Scientist: How does this antibody Fv sit on its target, the DRBM domain-containing protein from Fistulina hepatica?

Target: MNNQHIDGSVRLNNYLQAKNRLNALNYEQYMEGPRNAPTWTVRVKIDGVVLGSASGRQIHIARDLAANQALETLIQAWGY

Starting design: VH: QVQLVQSGGGVVQPGRSLKLSCLASGYTFTDYWMNWVKQRPGRGLEWIGRINPNSGETHYNQDFKDRFTISRDKSKNTLYLQMNSLRPEDTAVYYCARDTLLSLYDWGQGTLVTVSS VL: DIQMTQSPSTLSASVGDRVTITCKASENVNFLLSWYQQKPGKAPKLLIYGISELKTGVPSRFSGSGSGTDFTLTISSLQPDDFATYYCGQQWGGLWTFGQGTKVEVK

Co-folded model of the target and the binder:
Amino acid sequence: MNNQHIDGSVRLNNYLQAKNRLNALNYEQYMEGPRNAPTWTVRVKIDGVVLGSASGRQIHIARDLAANQALETLIQAWGY
Amino acid sequence: QVQLVQSGGGVVQPGRSLKLSCLASGYTFTDYWMNWVKQRPGRGLEWIGRINPNSGETHYNQDFKDRFTISRDKSKNTLYLQMNSLRPEDTAVYYCARDTLLSLYDWGQGTLVTVSS
Amino acid sequence: DIQMTQSPSTLSASVGDRVTITCKASENVNFLLSWYQQKPGKAPKLLIYGISELKTGVPSRFSGSGSGTDFTLTISSLQPDDFATYYCGQQWGGLWTFGQGTKVEVK
């Protein structure tokens, strides 16, 4: 089951808040494909730079996966 | 609209101290890390260090850590660079810069420091 | 620390030319690459951050590209205002380092 994404958006929010940069965070979300089987794509942006992106059938899962991807990159770049 | 106005430079003798100032306006001062950058005449840019104005946390280039101290006064929206035991190689223009964590987004006009006998 | 090497050191060009400046990092700097312009007697100013994002107000003739260790600043059609020195900068791992600069001068 795909539950490794749990709390990704909360963890990213907490990290950015600690860095005083929560105001730079934006999510882009859009749907593609047939109405009865849509695919959601979520992009995580920091000051317009896409740092995470994920797609899937459930928007909340895609959002948390994209957020985790962005968070991993930021921790490597800026530390904890 | 963002402005970083610098002051405090001048001519000083080797071994003396100098404190540079950078007055910030047009944004919430405590929301952004602030940096100091050195540029020797005819040379490139050299990072000195940065401060989180909210917490006071600092990070330094090790080449400067022993003699230079970054501080701020939140009530005055002012960033400082304390330079001690000045040497002729410290002769440079010093810039303050606002850090968005992706870039040095806004820069002060620069302050010239000349260290000579 | 991460070394940033720019090339060329000096570039002679005419108004209307396409100008390309490269910056090579000694280690992967991921997205944390920015470009700065400096004119004599003036402070540097940001042009591009996050490899390719233009700072508000920067003309669209400026563009950035690259990934990892190799980055390029391009001016699609050089204008008189563009004769200046250009620096790349990075902050991967919390430490800023800059390239040595590229001076773009009149041919």

Colleague: The structures and binding changes all come from computer modelling, not measurement. Numbering is sequential along each chain; H: and L: mark the heavy and light chains, and unprefixed residues are the target's.

Heavy CDR3 reaches across the site, with H:Leu101 against Lys19, Arg21 and Trp78, and H:Leu102 against Ile46, Asp47 and Trp78. Heavy CDR1 meets Asn20 and Arg21. The light chain covers the strand residues Val49 and Leu51, the Asp47 loop and the helix around Ala77.

Scientist: What's the binding verdict on L:Tyr49→His?

Colleague: Unfavorable: weaker predicted binding. This framework tyrosine hydrogen-bonds to the Asp47 backbone and rests against Asp47 and Val49. Histidine keeps the bond but loses the packing, suggesting that the larger ring matters.

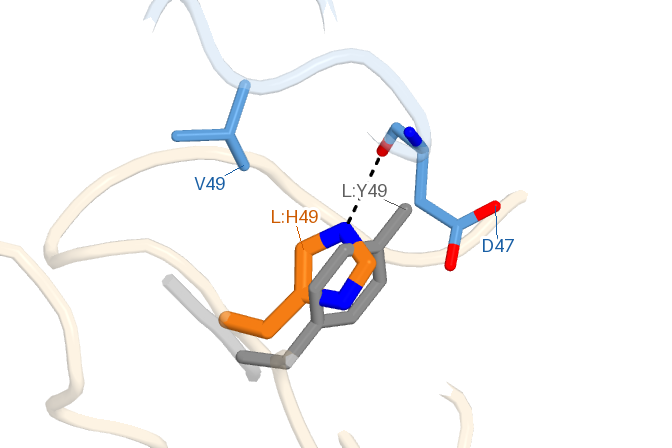
L:Tyr49→His beside Asp47 and Val49, with the old side chain gray, the new one orange and target residues blue. The close-ups each come from a single predicted structure, whose polar contacts are dashed; only those that persist from model to model count as bonds in the text.

Scientist: Is binding worse or better with L:Gln91→Ile?

Colleague: Better, in the model, so this becomes the template, the design later steps build on. In light CDR3, glutamine grazes Ala77 and Trp78, and isoleucine only Ala77, while L:Gly94 loses its backbone bond to Ala77. A nonpolar side chain may suit these neighbors, but the contacts don't explain the gain.

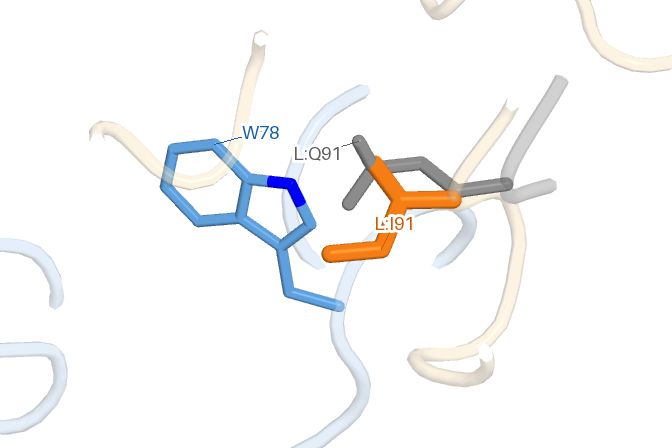
L:Gln91→Ile near Trp78.

Scientist: Say we engineer in H:Asp31→Leu. Gain, loss, or no real change?

Colleague: A large predicted loss, with no reliable bound structure. This CDR1 aspartate makes a backbone hydrogen bond to Asn20. Leucine could in principle do likewise, so the cause is unclear; a greasy side chain may suit this polar loop poorly.

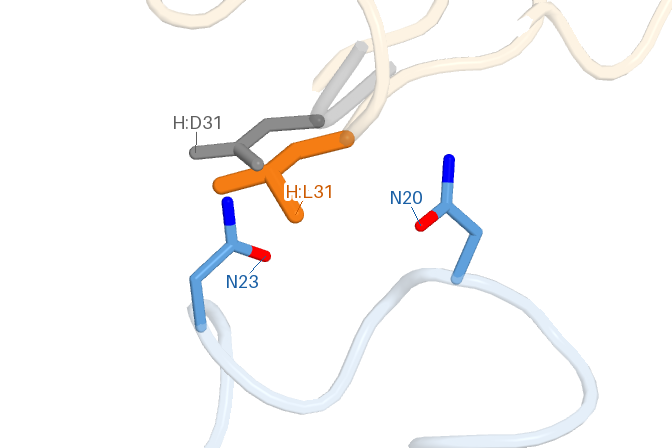
H:Asp31→Leu near Asn20 and Asn23, with the variant overlaid on the earlier pose.

Scientist: Compared with the template, does H:Leu101→Gly improve binding?

Colleague: No, predicted binding is on a par, and leucine stays. It packs against Arg21 and Trp78 and makes a backbone bond to Trp78, whereas glycine only brushes Ala77 and Trp78. The binder shifts, however, and H:Trp33 picks up packing and a hydrogen bond with Trp78, which may compensate.

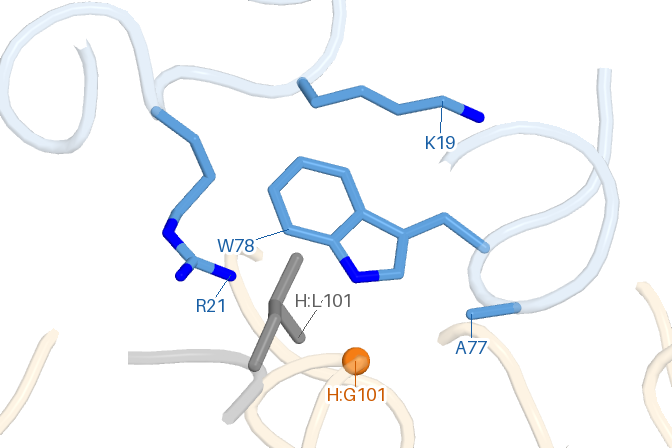
H:Leu101→Gly among Lys19, Arg21, Ala77 and Trp78.

Scientist: Before I order H:Trp33→Tyr, does it hurt binding?

Colleague: Yes, predicted binding suffers. The CDR1 tryptophan hydrogen-bonds to the Lys19 backbone. Tyrosine bonds to Lys19 too and lies against Lys19 and Trp78, but H:Leu102 leaves Trp78, and L:Phe31 leaves Thr73 and Ala77. The local gains apparently don't repay the rearrangement.

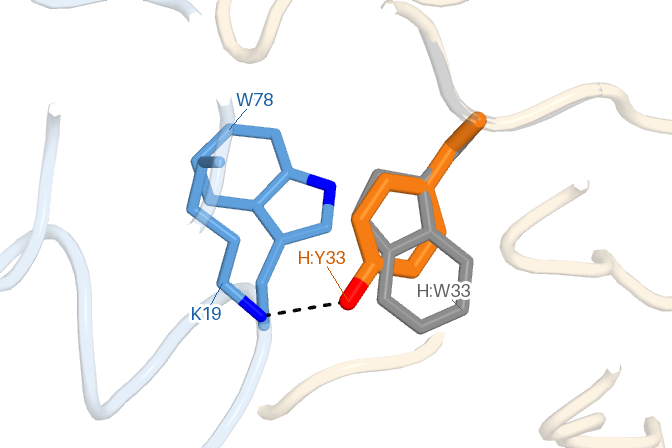
H:Trp33→Tyr beside Lys19 and Trp78, with the old binder overlaid on the new pose.

Scientist: Could H:Thr100→Ser weaken the interaction?

Colleague: Yes, the model expects it to. Both residues make a backbone bond from CDR3 to Arg21, but only threonine also packs against it. Other contacts reshuffle, yet the missing methyl group is a plausible cause.

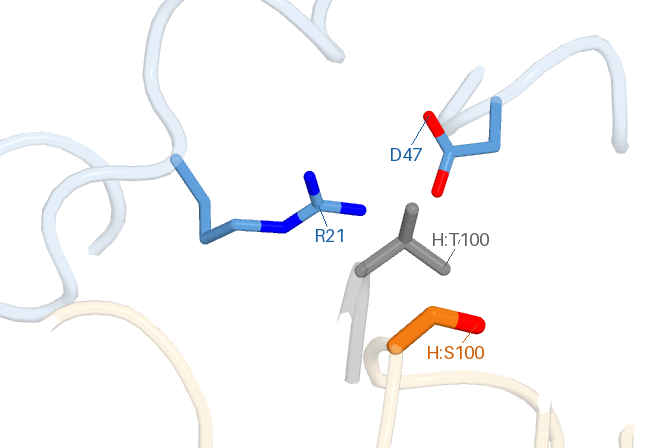
H:Thr100→Ser near Arg21 and Asp47.

Scientist: What's the verdict on L:Phe31→Tyr together with L:Glu53→Phe?

Colleague: Very unfavorable: far weaker predicted binding, and no trustworthy pose. In the template, L:Phe31 in CDR1 covers Leu51, Thr73 and Ala77, while L:Glu53 in CDR2 skims Gly48 and Val49. Either the added hydroxyl or the new ring could be responsible.

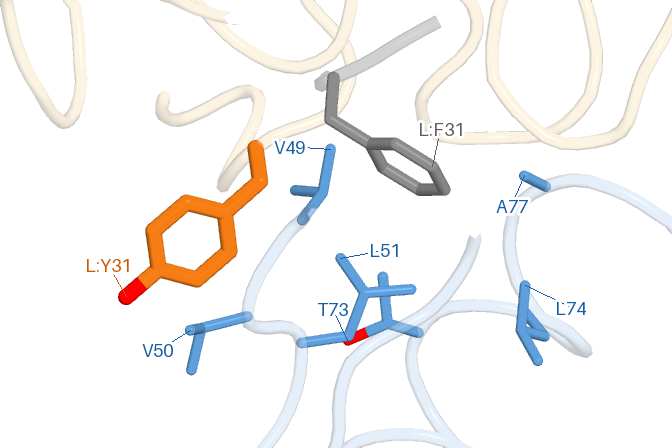
L:Phe31→Tyr near Val49, Leu51, Thr73 and Ala77.

Scientist: Is binding worse or better with L:Phe31→Met?

Colleague: Neither; predicted binding is about the same, so the template stands. Flexible methionine keeps Leu51 and trades Thr73 and Ala77 for Val49, while H:Trp33 and H:Arg50 settle against Trp78. An aromatic ring seems dispensable here.

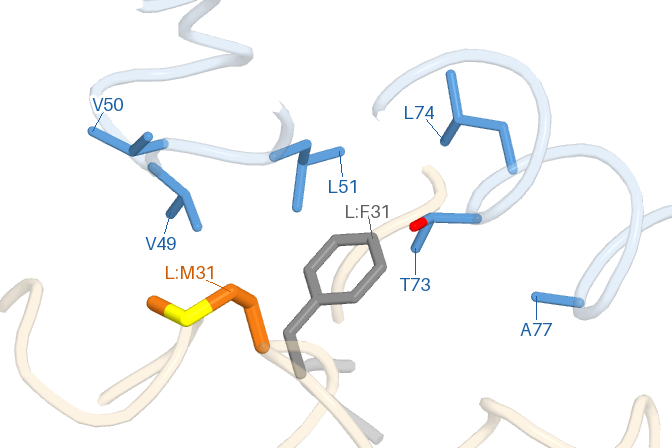
L:Phe31→Met near Val49, Leu51, Thr73 and Ala77.

Scientist: Say we try L:Tyr49→Asn. Gain, loss, or no real change?

Colleague: A large computed loss, and the model cannot place the binder with confidence. Asparagine is probably too short to bond to the Asp47 backbone and cover Val49 as tyrosine does. As with histidine, shrinking this residue costs something.

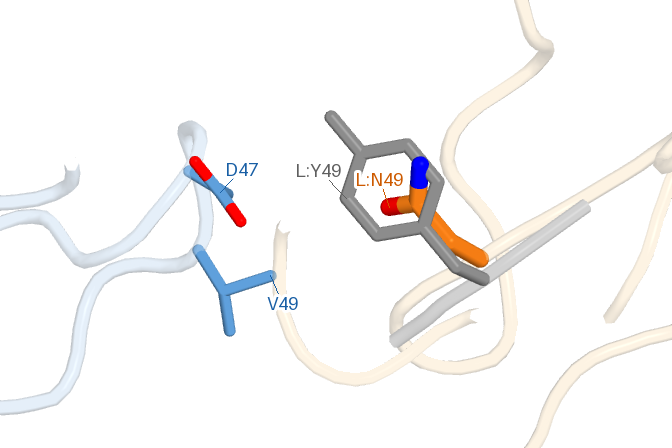
L:Tyr49→Asn near Asp47 and Val49, with the variant overlaid on the earlier pose.

Scientist: Does L:Phe31→Trp improve on the template?

Colleague: No, predicted binding declines. Despite its size, tryptophan keeps only Leu51, giving up Thr73 and Ala77, and L:Trp92 also comes off Ala77. The double ring may be too bulky to fit between strand and helix.

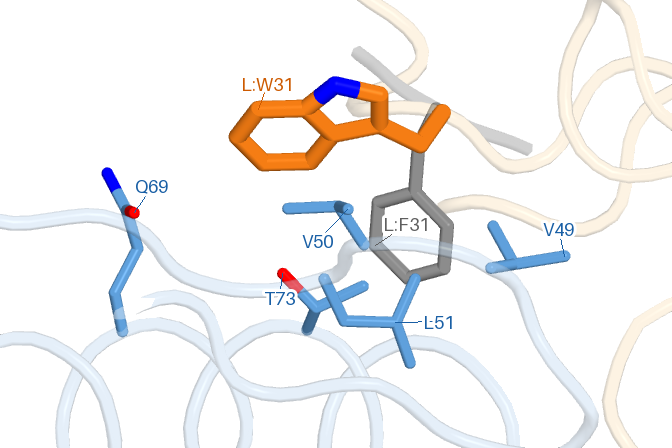
L:Phe31→Trp near Val49, Leu51, Gln69 and Thr73, with the old binder overlaid on the new pose.

Scientist: Before L:Trp92→Ser goes on the order sheet, does it hurt binding?

Colleague: No, it is predicted to help, and it joins the template. The CDR3 tryptophan leans on Gln76 and Ala77, which serine hardly reaches. Meanwhile H:Trp33, H:Arg50 and H:Asp99 close around Trp78, though H:Leu102 leaves it and L:Phe31 leaves Thr73 and Ala77. Removing bulk may let the Fv seat better.

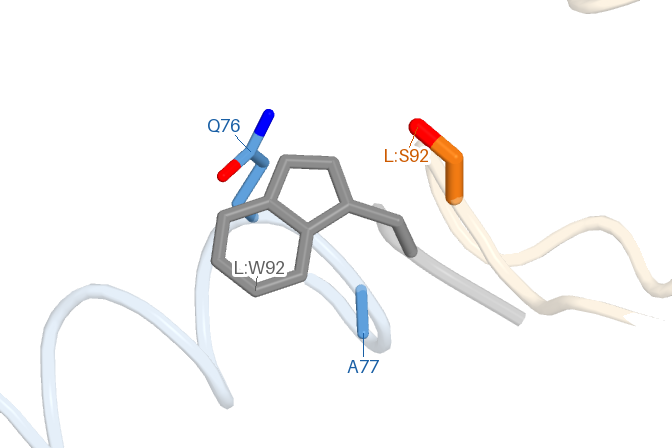
L:Trp92→Ser beside Gln76 and Ala77, with the old binder overlaid on the new pose.

Scientist: Could H:Leu101→Gly with L:Gly50→Ser weaken the interaction?

Colleague: Yes, severely in the prediction, leaving no dependable pose. H:Leu101 now spans Lys19, Arg21 and Trp78, and L:Gly50 in CDR2 just touches Val49. Serine might crowd that spot, but glycine at H:101 was tolerated on a different template, so I can't blame either substitution alone.

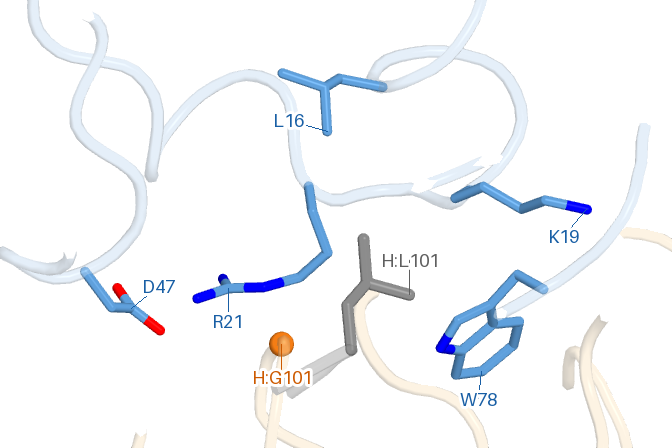
H:Leu101→Gly among Leu16, Lys19, Arg21 and Trp78, with the variant overlaid on the earlier pose.

Scientist: What's the binding verdict on H:Asn52→Arg?

Colleague: Unfavorable: much weaker predicted binding. The CDR2 asparagine hydrogen-bonds to Asn20. Arginine gives that up and brings a positive charge close to Lys19, which probably repels it. The bonds from H:Thr30 to Asn20 and H:Tyr32 to Arg21 go too.

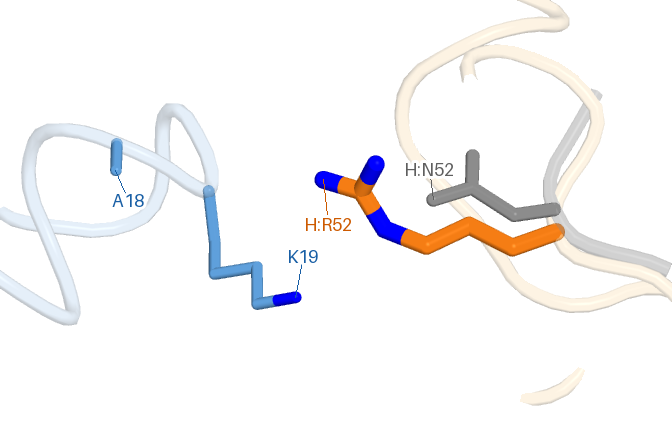
H:Asn52→Arg near Ala18 and Lys19, with the old binder overlaid on the new pose.

Scientist: Is binding worse or better with H:Tyr32→Phe?

Colleague: Neither; it is essentially unchanged in the model, and tyrosine stays. Phenylalanine loses the hydrogen bond to Arg21 but still lies against it, so the hydroxyl seems to add little.

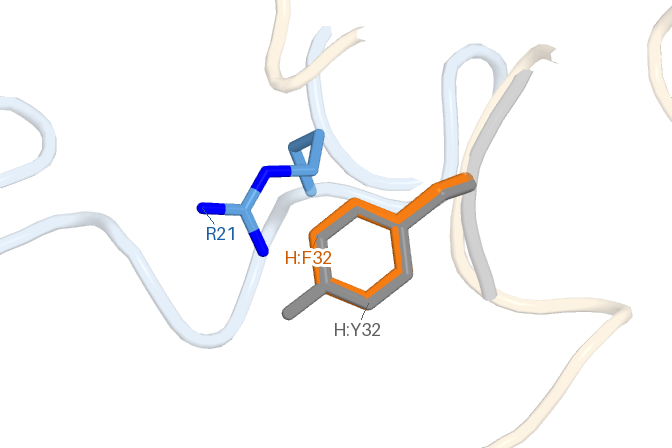
H:Tyr32→Phe beside Arg21.

Scientist: Say we combine H:Ser55→Asn and L:Phe31→Glu. Gain, loss, or no real change?

Colleague: A predicted gain, and both enter the template. Neither residue at H:55, in CDR2, makes a lasting target contact. L:Phe31 by now packs only against Leu51; glutamate merely grazes Leu51 and Thr73, and L:Leu32 takes over the packing on Leu51. That handover may help, but neither substitution can be credited separately.

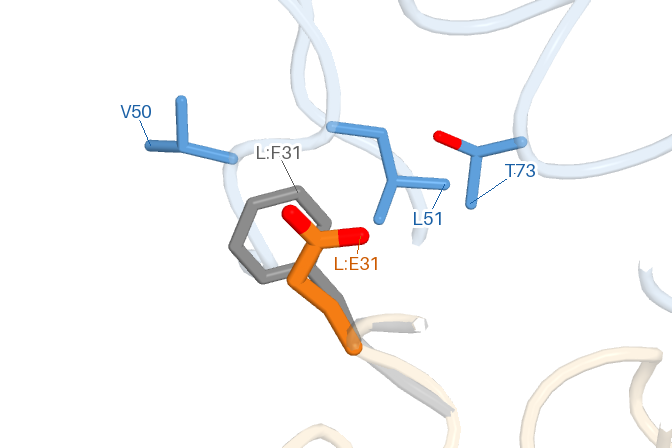
L:Phe31→Glu near Val50, Leu51 and Thr73.

Scientist: Does H:Arg50→Tyr with H:Leu101→Ile improve on this template?

Colleague: No, predicted binding falls sharply. Tyrosine lies against Trp78, as the CDR2 arginine does. Isoleucine retains Arg21 and Trp78, including the backbone bond, but swaps Lys19 for Leu74, and L:Tyr49 stops packing against Asp47. Such modest changes don't explain so large a drop or single out either substitution.

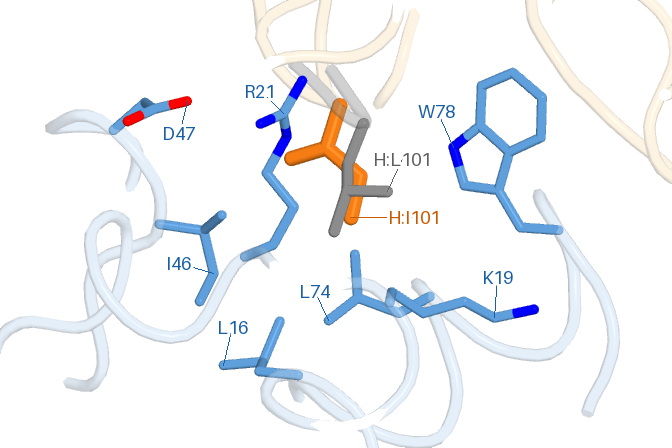
H:Leu101→Ile among Lys19, Arg21, Leu74 and Trp78.

Scientist: Before I order H:Tyr32→Asp, does it hurt binding?

Colleague: Yes, binding is expected to suffer. Aspartate forms a salt bridge with Arg21 but loses the ring's packing, and H:Arg98 ends up near Arg21, positive against positive. Since phenylalanine is tolerated, an aromatic face seems to serve this arginine better than an opposite charge.

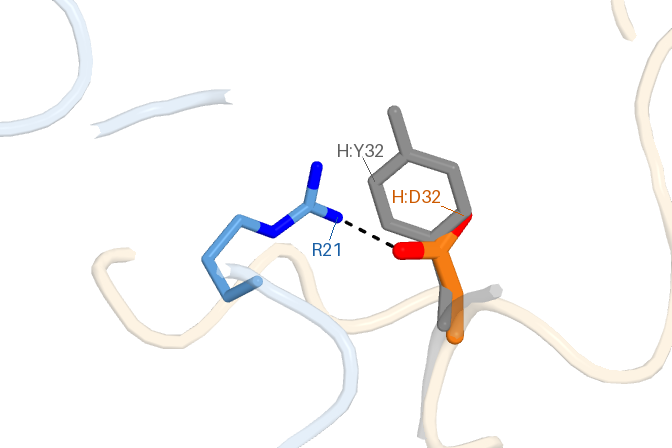
H:Tyr32→Asp beside Arg21.

Scientist: Which design comes out best overall?

Colleague: The one carrying L:Gln91→Ile, L:Trp92→Ser, H:Ser55→Asn and L:Phe31→Glu. It is predicted to bind far better than the start, with a confidently modelled interface.

Final design: VH: QVQLVQSGGGVVQPGRSLKLSCLASGYTFTDYWMNWVKQRPGRGLEWIGRINPNNGETHYNQDFKDRFTISRDKSKNTLYLQMNSLRPEDTAVYYCARDTLLSLYDWGQGTLVTVSS VL: DIQMTQSPSTLSASVGDRVTITCKASENVNELLSWYQQKPGKAPKLLIYGISELKTGVPSRFSGSGSGTDFTLTISSLQPDDFATYYCGQISGGLWTFGQGTKVEVK

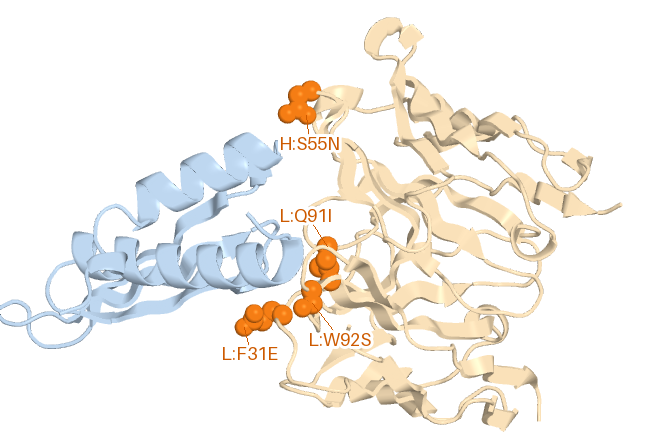
The final complex, with the target pale blue, the binder pale orange and side chains that differ from the start as orange spheres.

Scientist: So what does this target want from a binder?

Colleague: The predictions favor enclosing Trp78 with H:Trp33, H:Arg50, H:Asp99, H:Leu101 and L:Ile91. Along the stretch from Lys19 to Arg21, they favor an aromatic ring at H:32, threonine at H:100 and a neutral hydrogen-bonding residue at H:52. Around Asp47 and Val49, they favor tyrosine at L:49, with H:Leu102 and L:Leu32 covering the nonpolar strands. Beside Gln76 and Ala77, they favor a small residue at L:92, with L:Gly93 and L:Gly94 making backbone bonds to the helix.

They disfavor positive charge near Lys19, leucine at H:31, tyrosine at H:33, tryptophan at L:31, a smaller side chain at L:49, and trading the ring against Arg21 for a salt bridge.